# Reading a nanobody interface on LolA

The nanobody covers a patch of strands and neighboring loops on LolA, an outer membrane lipoprotein carrier protein from Spirochaetaceae. This surface mixes charged and polar side chains with valines and an aromatic ring. All structures here are computer models, and every effect on binding is a prediction drawn from them.

Target sequence: MVKRLTAAWVCVLWVTGGLVGQEVLTAQQFFEQVAQRYAQIKDYVADITITTPQSVMRGTLFYKRPGKLRIDFSEPEDQVLVSTGEELLIYVPSERVVLQQSLSGSGLQLATGEGLALLRRNYSIAYLEGPGYVSLDPEELVAAGKGSPEPVVKLNLTWRSTRVGFRQIIMSVGQDGYMRRLKGVTVDYQEVTFDFVNIRVNQNLPDARFEYDSPPSANVYYNFLFNPES

Starting nanobody: QVQLVESGGGLVQAGGSLRLSCAASGRTSGIIAVGWFRQAPGKERDIVAAINLRSGSIYYADSVKGRFTISRDNAKNTVYLQMNSLKPEDTAVYYCNAFYREDGSDELADSWGQGTQVTVSS

Co-folded model of the target and the binder:
Amino acid sequence: MVKRLTAAWVCVLWVTGGLVGQEVLTAQQFFEQVAQRYAQIKDYVADITITTPQSVMRGTLFYKRPGKLRIDFSEPEDQVLVSTGEELLIYVPSERVVLQQSLSGSGLQLATGEGLALLRRNYSIAYLEGPGYVSLDPEELVAAGKGSPEPVVKLNLTWRSTRVGFRQIIMSVGQDGYMRRLKGVTVDYQEVTFDFVNIRVNQNLPDARFEYDSPPSANVYYNFLFNPES
Amino acid sequence: QVQLVESGGGLVQAGGSLRLSCAASGRTSGIIAVGWFRQAPGKERDIVAAINLRSGSIYYADSVKGRFTISRDNAKNTVYLQMNSLKPEDTAVYYCNAFYREDGSDELADSWGQGTQVTVSS
Repeated sequence: MVKRLTAAWVCVLWVTGGLVGQEVLTAQQFFEQVAQRYAQIKDYVADITITTPQSVMRGTLFYKRPGKLRIDFSEPEDQVLVSTGEELLIYVPSERVVLQQSLSGSGLQLATGEGLALLRRNYSIAYLEGPGYVSLDPEELVAAGKGSPEPVVKLNLTWRSTRVGFRQIIMSVGQDGYMRRLKGVTVDYQEVTFDFVNIRVNQNLPDARFEYDSPPSANVYYNFLFNPES
Repeated sequence: QVQLVESGGGLVQAGGSLRLSCAASGRTSGIIAVGWFRQAPGKERDIVAAINLRSGSIYYADSVKGRFTISRDNAKNTVYLQMNSLKPEDTAVYYCNAFYREDGSDELADSWGQGTQVTVSS
């Protein structure tokens, strides 16, 4: 009895100490590790899902440092998004148009080393559900087959200043140390969710992948979203 | 330019309900969206729920989904937050925010109410 109580006390200390062999990072320190990991990436490929209140879009995301982004959408089909760091080009086949927009104020670079630096400067960073791994989606959604149980650490990024693109971002980081999800609330309170799966880093992507020639039959509209000079 | 007045806060037992109101006045024609935030002692001011008045899109924080409902009455320039199944963790000062375009410019701004205390006793 006494020896078992002594062993139980030692086990309780070991369990309550929970930190033997691993440091408990502050949210800022954990974020810095993620940012350092992304700063080492020259390029990457991932499957991306973008969810808004109006739509779900799916595709393959290509990134190359600095600032080159491309998404080949499978849903909607044939839609292509390209950024070269200064401009955003979206082909919209259902409308037979190309949209050209200044990249300023887009959220697409948040999953990059430059984007993480912007987040650190402009957001207060805290753990959402503590420093441990938790299920990406709620258990009821997972049980219904509508969510992922993937273990993630969730960071809550809250707006430190005005005029940055999202008021709040929940960043979910997988066990591989890469972003699995960014869920953002825009300044006008629309929820946008970016899901990243099957990330493959440093694939030596050619610059030519980030070039897009619009079809000759497409109408091109410039500054469709906003005029950057106003 | 936009003034907001929250009301409806108070003390309630766990499991109870409250309805918060956010009445907007002043230059309300430029309001794009209205949000409810809360701030517990020692914590950041976090989004609870919001409605985009142009698109009709509604946002809920995961911690309140299924328990809280945001709605609007455009005739009264008022946004409501119905809070059901309240928990002690919901205890906070609740703030209303209006996101709007300033008259005569392309500038966007926020206006905040004074806040209303919600206390949920166990």

Numbering runs sequentially along each chain, without an antibody numbering scheme. Every swap is in the binder, and LolA's residues are marked as the target's. Each variant is made from, and compared with, the incumbent: the best design so far, initially the starting nanobody.

## Variant 1

What happens when CDR3 takes Asn97Tyr and Asp106Ile?

Prediction: Computed binding goes down sharply, and the starting design stays. Asn97 hydrogen-bonds to target Tyr189, while Asp106 only grazes target Ser230. A bulky ring may not fit where the small amide makes its bond, but the variant has no reliable pose in which to check.

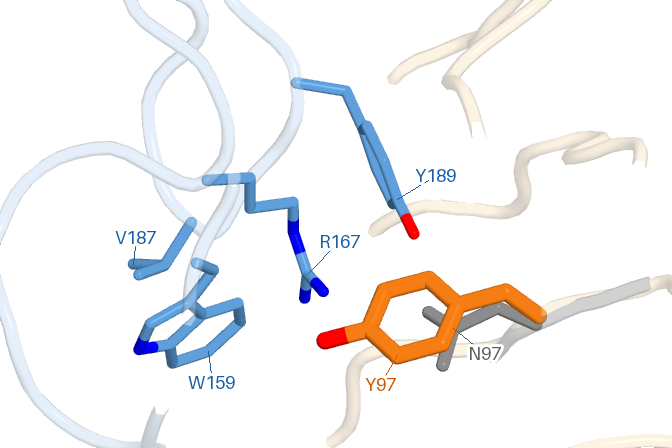
Asn97Tyr overlaid on the incumbent's pose near target Arg167 and Tyr189, with the old side chain gray, the new one orange and target residues blue. Dashes in these pictures mark polar contacts in a single prediction; a bond that most other predictions lack is treated as absent in the text.

## Variant 2

How does Ala33Val in CDR1 fare with Asn97Glu in CDR3?

Prediction: The pair ranks worse and is dropped. Ala33 rests against target Asp188 and Tyr189, where valine would need more room. Glutamate lengthens residue 97 and gives up the amide's ability to donate a hydrogen bond. Either could matter, as the new contacts are uncertain.

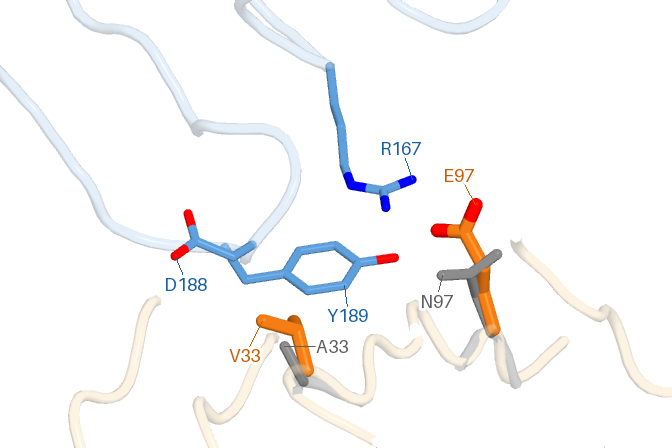
Ala33Val and Asn97Glu overlaid on the incumbent's pose near target Asp188 and Tyr189.

## Variant 3

What follows from Ala50Arg and Ser55Ala, both in CDR2?

Prediction: A large predicted loss leaves the incumbent in place. Ala50 lies against target Tyr189, whereas Ser55 just brushes target Gln54 and Gln190. No dependable pose emerges, but a long, charged arginine plausibly crowds a space suited to a methyl group.

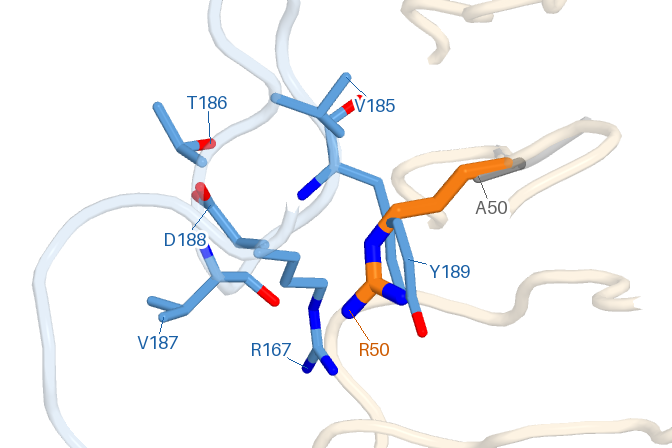
Ala50Arg overlaid on the incumbent's pose near target Val185 and Tyr189.

## Variant 4

Where do Tyr59Trp in CDR2 and Asp110Asn in CDR3 leave the design?

Prediction: It ranks far worse, so neither swap is kept. Tyr59 lies across target Val185 and Glu191, and Asp110 forms a salt bridge with target Arg167. Tryptophan enlarges the ring and asparagine removes the charge. With the binder's placement unresolved, both remain suspects.

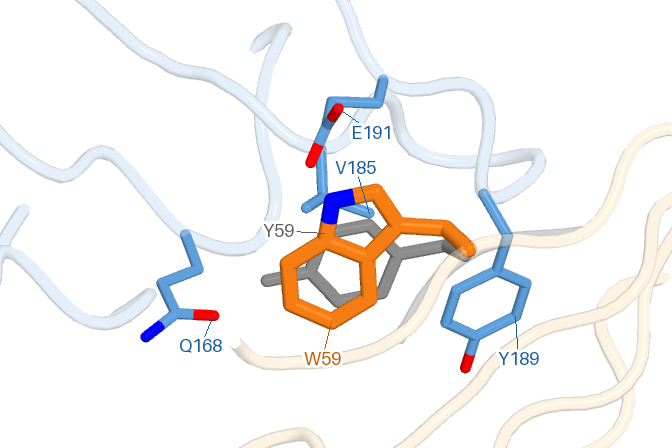
Tyr59Trp overlaid on the incumbent's pose near target Val185 and Glu191.

## Variant 5

What is the effect of Tyr59Ser in CDR2 with Leu108Phe in CDR3?

Prediction: Predicted affinity falls steeply, and the incumbent stands. Serine is probably too short to cover target Val185 and Glu191 as tyrosine does. Leu108 hydrogen-bonds to target Arg163 through its backbone, which phenylalanine could also do in principle, but the model is too uncertain to show it.

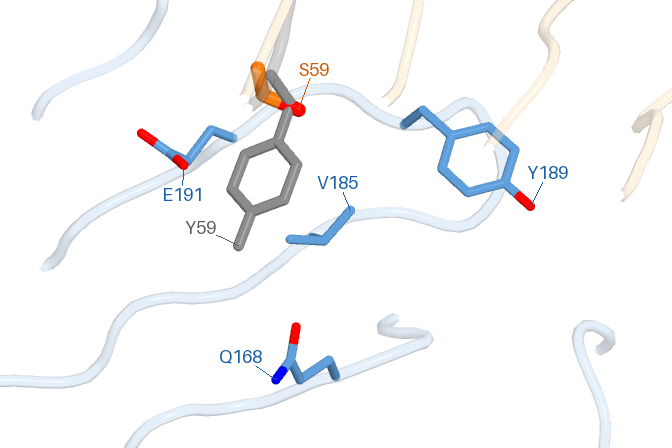
Tyr59Ser near target Val185 and Glu191.

## Variant 6

How does the complex respond to Tyr59Gln in CDR2 and Asn97Tyr in CDR3?

Prediction: The swaps are predicted to destabilize it greatly and are discarded. Glutamine offers no flat ring to target Val185 and Glu191, and tyrosine again replaces the amide bonded to target Tyr189. No convincing pose is found, though the result suggests that a ring at 97 cannot make up for losing one at 59.

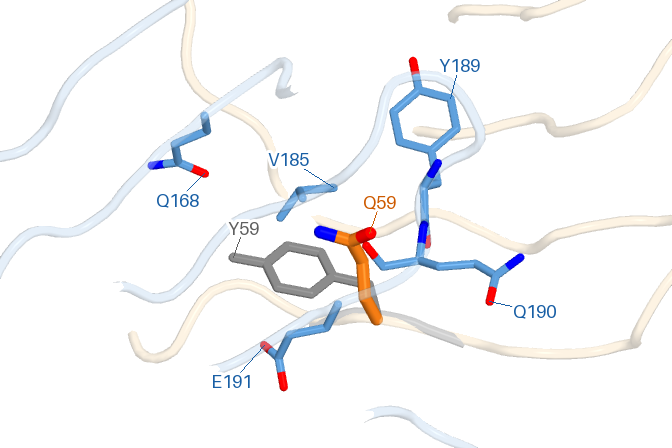
Tyr59Gln overlaid on the incumbent's pose near target Val185 and Glu191.

## Variant 7

What do Ala33Asn and Gly35Ser do in CDR1?

Prediction: Computed binding drops a long way, and the starting design remains. Ala33 sits against target Asp188 and Tyr189, and Gly35 lightly touches the same tyrosine. Both swaps add polar bulk beside that ring. Crowding is a reasonable inference, though the variant cannot be placed with confidence.

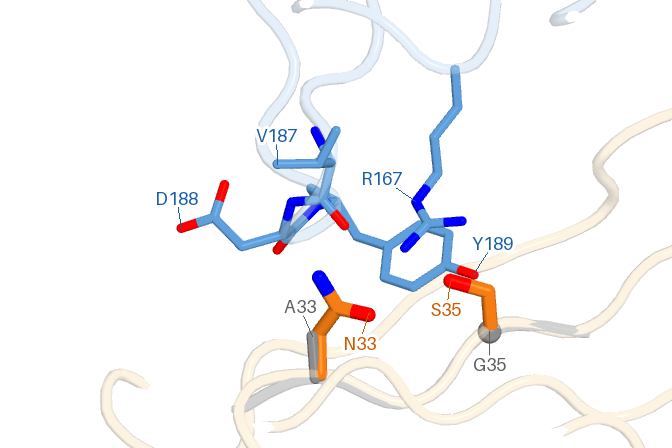
Ala33Asn and Gly35Ser overlaid on the incumbent's pose near target Asp188 and Tyr189.

## Variant 8

What comes of Ser57Thr in CDR2 with Phe99Leu in CDR3?

Prediction: The variant ranks better and becomes the incumbent. Phe99 lies against target Val187 and Asp188, while the smaller, still hydrophobic Leu99 keeps only the Asp188 contact. Ser57 rests on target Pro53, but Thr57 has no stable partner here. Binder Ala33 also loses touch with target Asp188. These thinner contacts do not explain the gain, and neither swap can be credited alone.

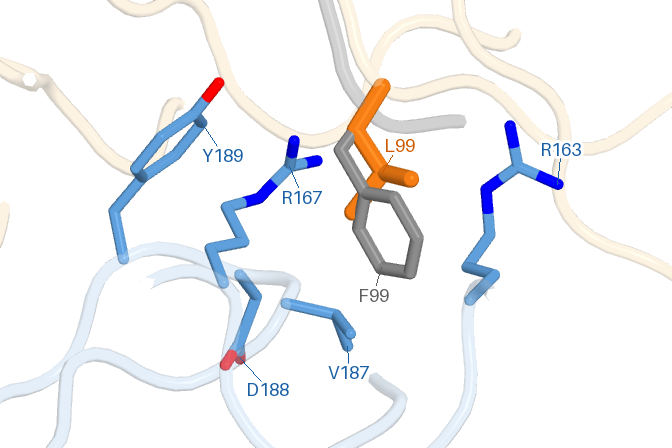
Phe99Leu near target Val187 and Asp188.

## Variant 9

How do Ile32Thr in CDR1 and Leu99Ile in CDR3 compare with the incumbent?

Prediction: They bring a large predicted loss and are set aside. Ile32 has no consistent target contact, while Leu99 leans on target Asp188. Isoleucine branches closer to the backbone than leucine or phenylalanine and may fit poorly there. Without a trustworthy pose, an effect of Thr32 on its own loop is also possible.

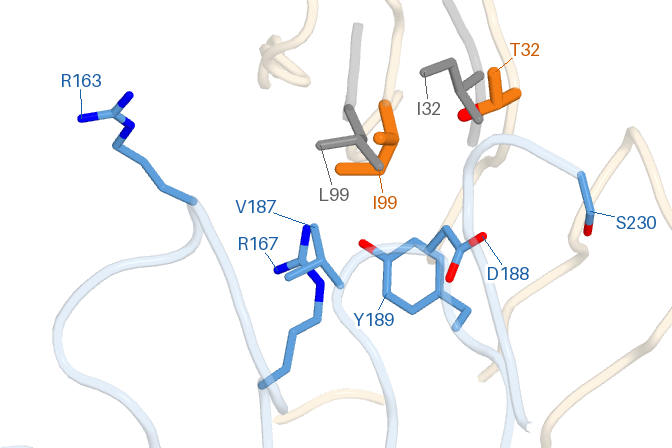
Leu99Ile and Ile32Thr with target Val187 and Asp188.

## Variant 10

What happens with Val34Trp in CDR1 and Asp110Tyr in CDR3?

Prediction: Predicted affinity falls heavily, so the incumbent holds. Val34 makes only glancing contact with target Tyr189, and a much larger tryptophan could disturb the binder's own packing. Tyrosine at 110 cannot keep the salt bridge to target Arg167. Where the new rings settle is unclear.

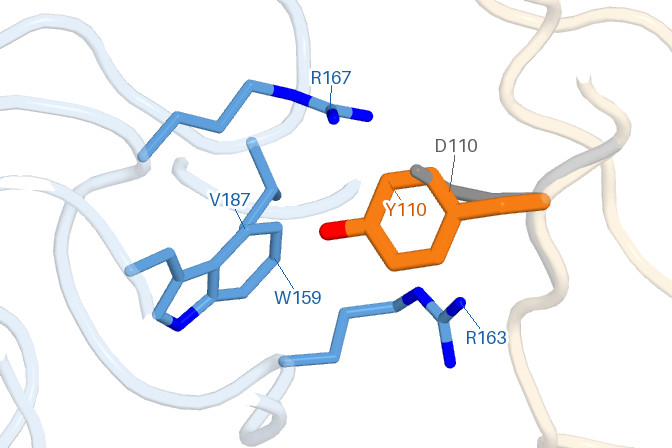
Asp110Tyr overlaid on the incumbent's pose near target Arg163 and Arg167.

## Variant 11

What results from Asn97Lys and Arg101Tyr, both in CDR3?

Prediction: This variant ranks far worse and is not kept. In the incumbent, Asn97 hydrogen-bonds to target Tyr189, and Arg101 to the backbone of target Ser230. Both bonds are at risk, although no firm pose shows their fate. Like tyrosine and glutamate, lysine may simply be too large for position 97.

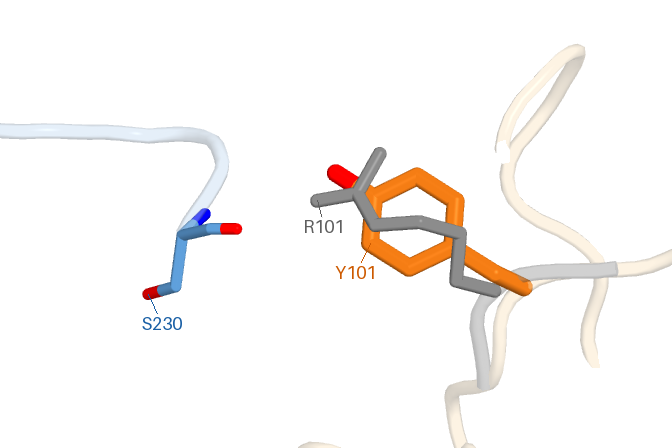
Arg101Tyr overlaid on the incumbent's pose near target Ser230.

## Variant 12

How does Tyr59Pro in CDR2 fare alongside Leu99Ile in CDR3?

Prediction: Computed binding goes far down, leaving the incumbent unchanged. Proline removes the ring that covers target Val185 and Glu191 and constrains the backbone. Isoleucine again reshapes the side chain facing target Asp188. The modeled arrangement is too doubtful to separate their effects.

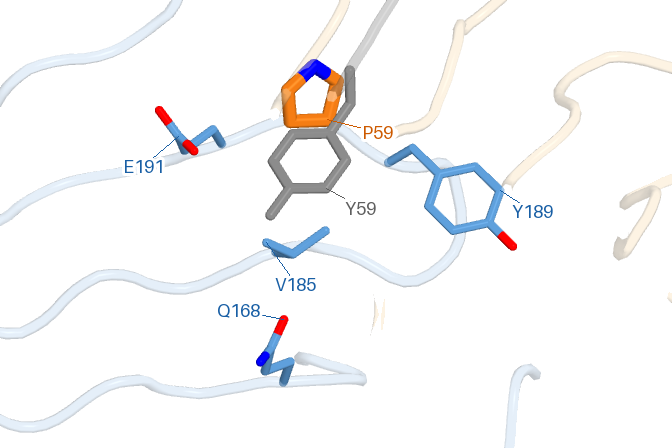
Tyr59Pro near target Val185 and Glu191.

## Variant 13

What do Ile32Phe in CDR1 and Ala109Thr in CDR3 bring?

Prediction: They are predicted to destabilize the complex severely, and both are dropped. Ile32 has no lasting target partner, and Ala109 only skims target Arg163. The variant yields no reliable pose, and these sparse contacts do not explain so large a loss.

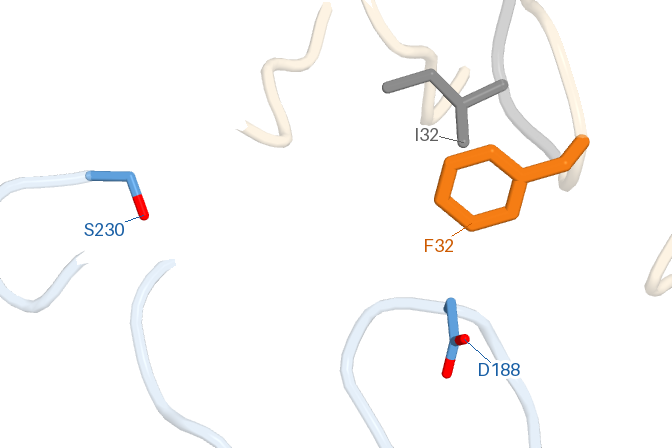
Ile32Phe with target Asp188 and Ser230.

## Variant 14

What follows from Ser55Val in CDR2 and Ala109Glu in CDR3?

Prediction: Predicted affinity rises, and the variant takes over as incumbent. Residue 55 has no regular target contact before or after. Glu109, like the alanine, only grazes target Arg163, so any attraction between their opposite charges is an inference. Elsewhere, binder Leu99 now packs against target Val187, which may help, but neither swap is tested alone.

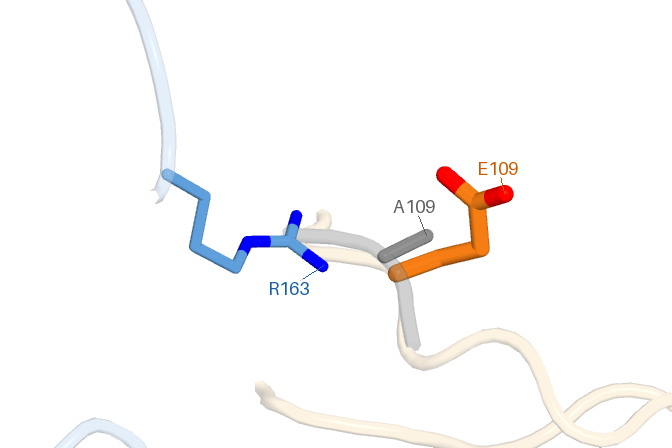
Ala109Glu near target Arg163.

## Variant 15

Where do Leu108Phe and Asp110Asn, both in CDR3, leave the design?

Prediction: The result is a large predicted loss, and the incumbent stays. Leu108 at this stage only brushes target Val187 and Ser230, while Asp110 still pairs with target Arg167. The new contacts cannot be read reliably. Removing that charge is a plausible cause, though phenylalanine at 108 also appears in an earlier loss.

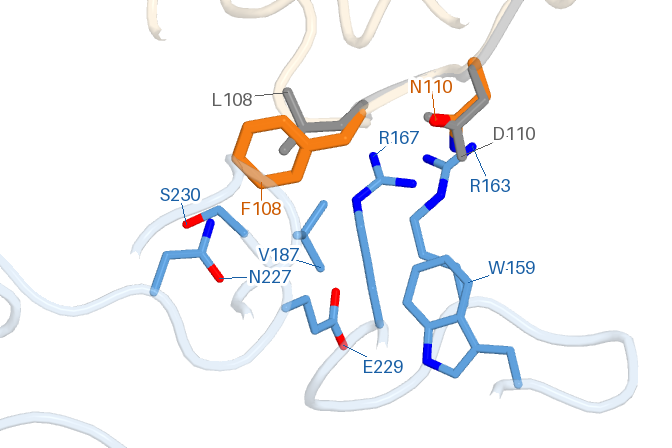
Leu108Phe and Asp110Asn overlaid on the incumbent's pose near target Arg167, Val187 and Ser230.

## Variant 16

What is the effect of Asp103Ala and Leu108Lys, both in CDR3?

Prediction: Computed binding goes up, and both swaps are carried forward. Residue 103 makes no persistent target contact in either form. Lys108 trades leucine's light touch on target Val187 and Ser230 for a salt bridge with target Asp188, while binder Asn52 loses its hydrogen bond to that aspartate's side chain. The new charge pair is a likely contributor, although Ala103 may share in the gain.

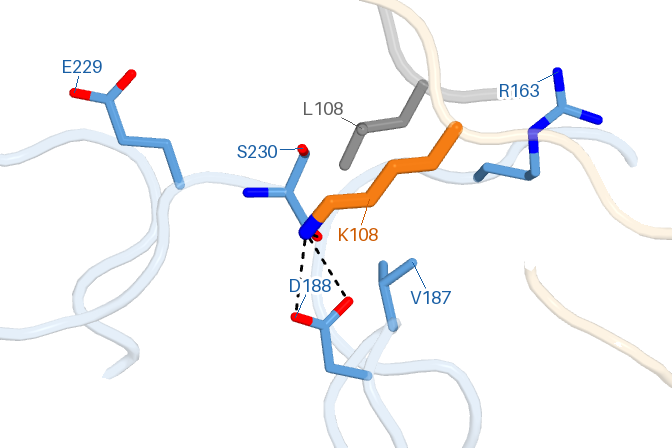
Leu108Lys near target Val187, Asp188 and Ser230.

## What LolA wants from a binder

Variant 16 is the best design overall, carrying Ser55Val, Ser57Thr, Phe99Leu, Asp103Ala, Leu108Lys and Ala109Glu. It ranks far better than the start, with moderate confidence in its modeled interface.

Final nanobody: QVQLVESGGGLVQAGGSLRLSCAASGRTSGIIAVGWFRQAPGKERDIVAAINLRVGTIYYADSVKGRFTISRDNAKNTVYLQMNSLKPEDTAVYYCNALYREAGSDEKEDSWGQGTQVTVSS

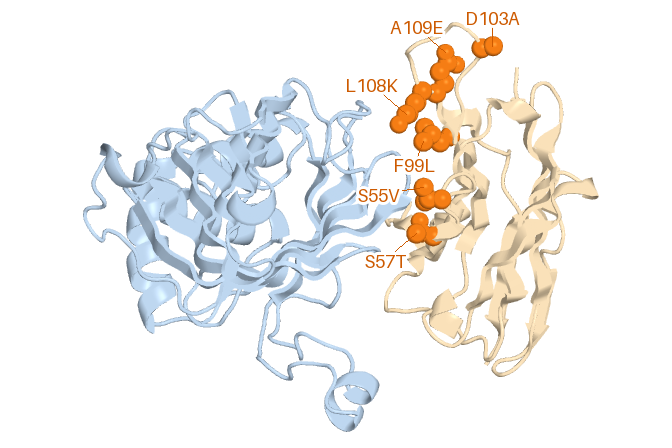
The whole final complex, with the target pale blue, the binder pale orange and side chains that differ from the start as orange spheres.

The predictions favor a close fit around target Tyr189: small alanines at binder positions 33 and 50, framework Phe37 against the ring, and Asn97 supplying a hydrogen bond. They also favor Tyr59 over target Val185 and Glu191, and Leu99 against target Val187 and Asp188.

Around that core, they favor complementary charges. Binder Lys108 pairs with target Asp188, Asp110 with target Arg163 and Arg167, and Asp62 with target Lys183. In the final model, Thr57 also rests on target Pro53 and hydrogen-bonds to target Gln190. Framework Glu44, Asp46 and Ile47 add contacts that no variant tests.

Because all swaps come in pairs, the cautions are inferences. The predictions argue against adding bulk around target Tyr189, replacing binder Tyr59 or Ile32, putting isoleucine at 99 or phenylalanine at 108, and removing the negative charge at 110.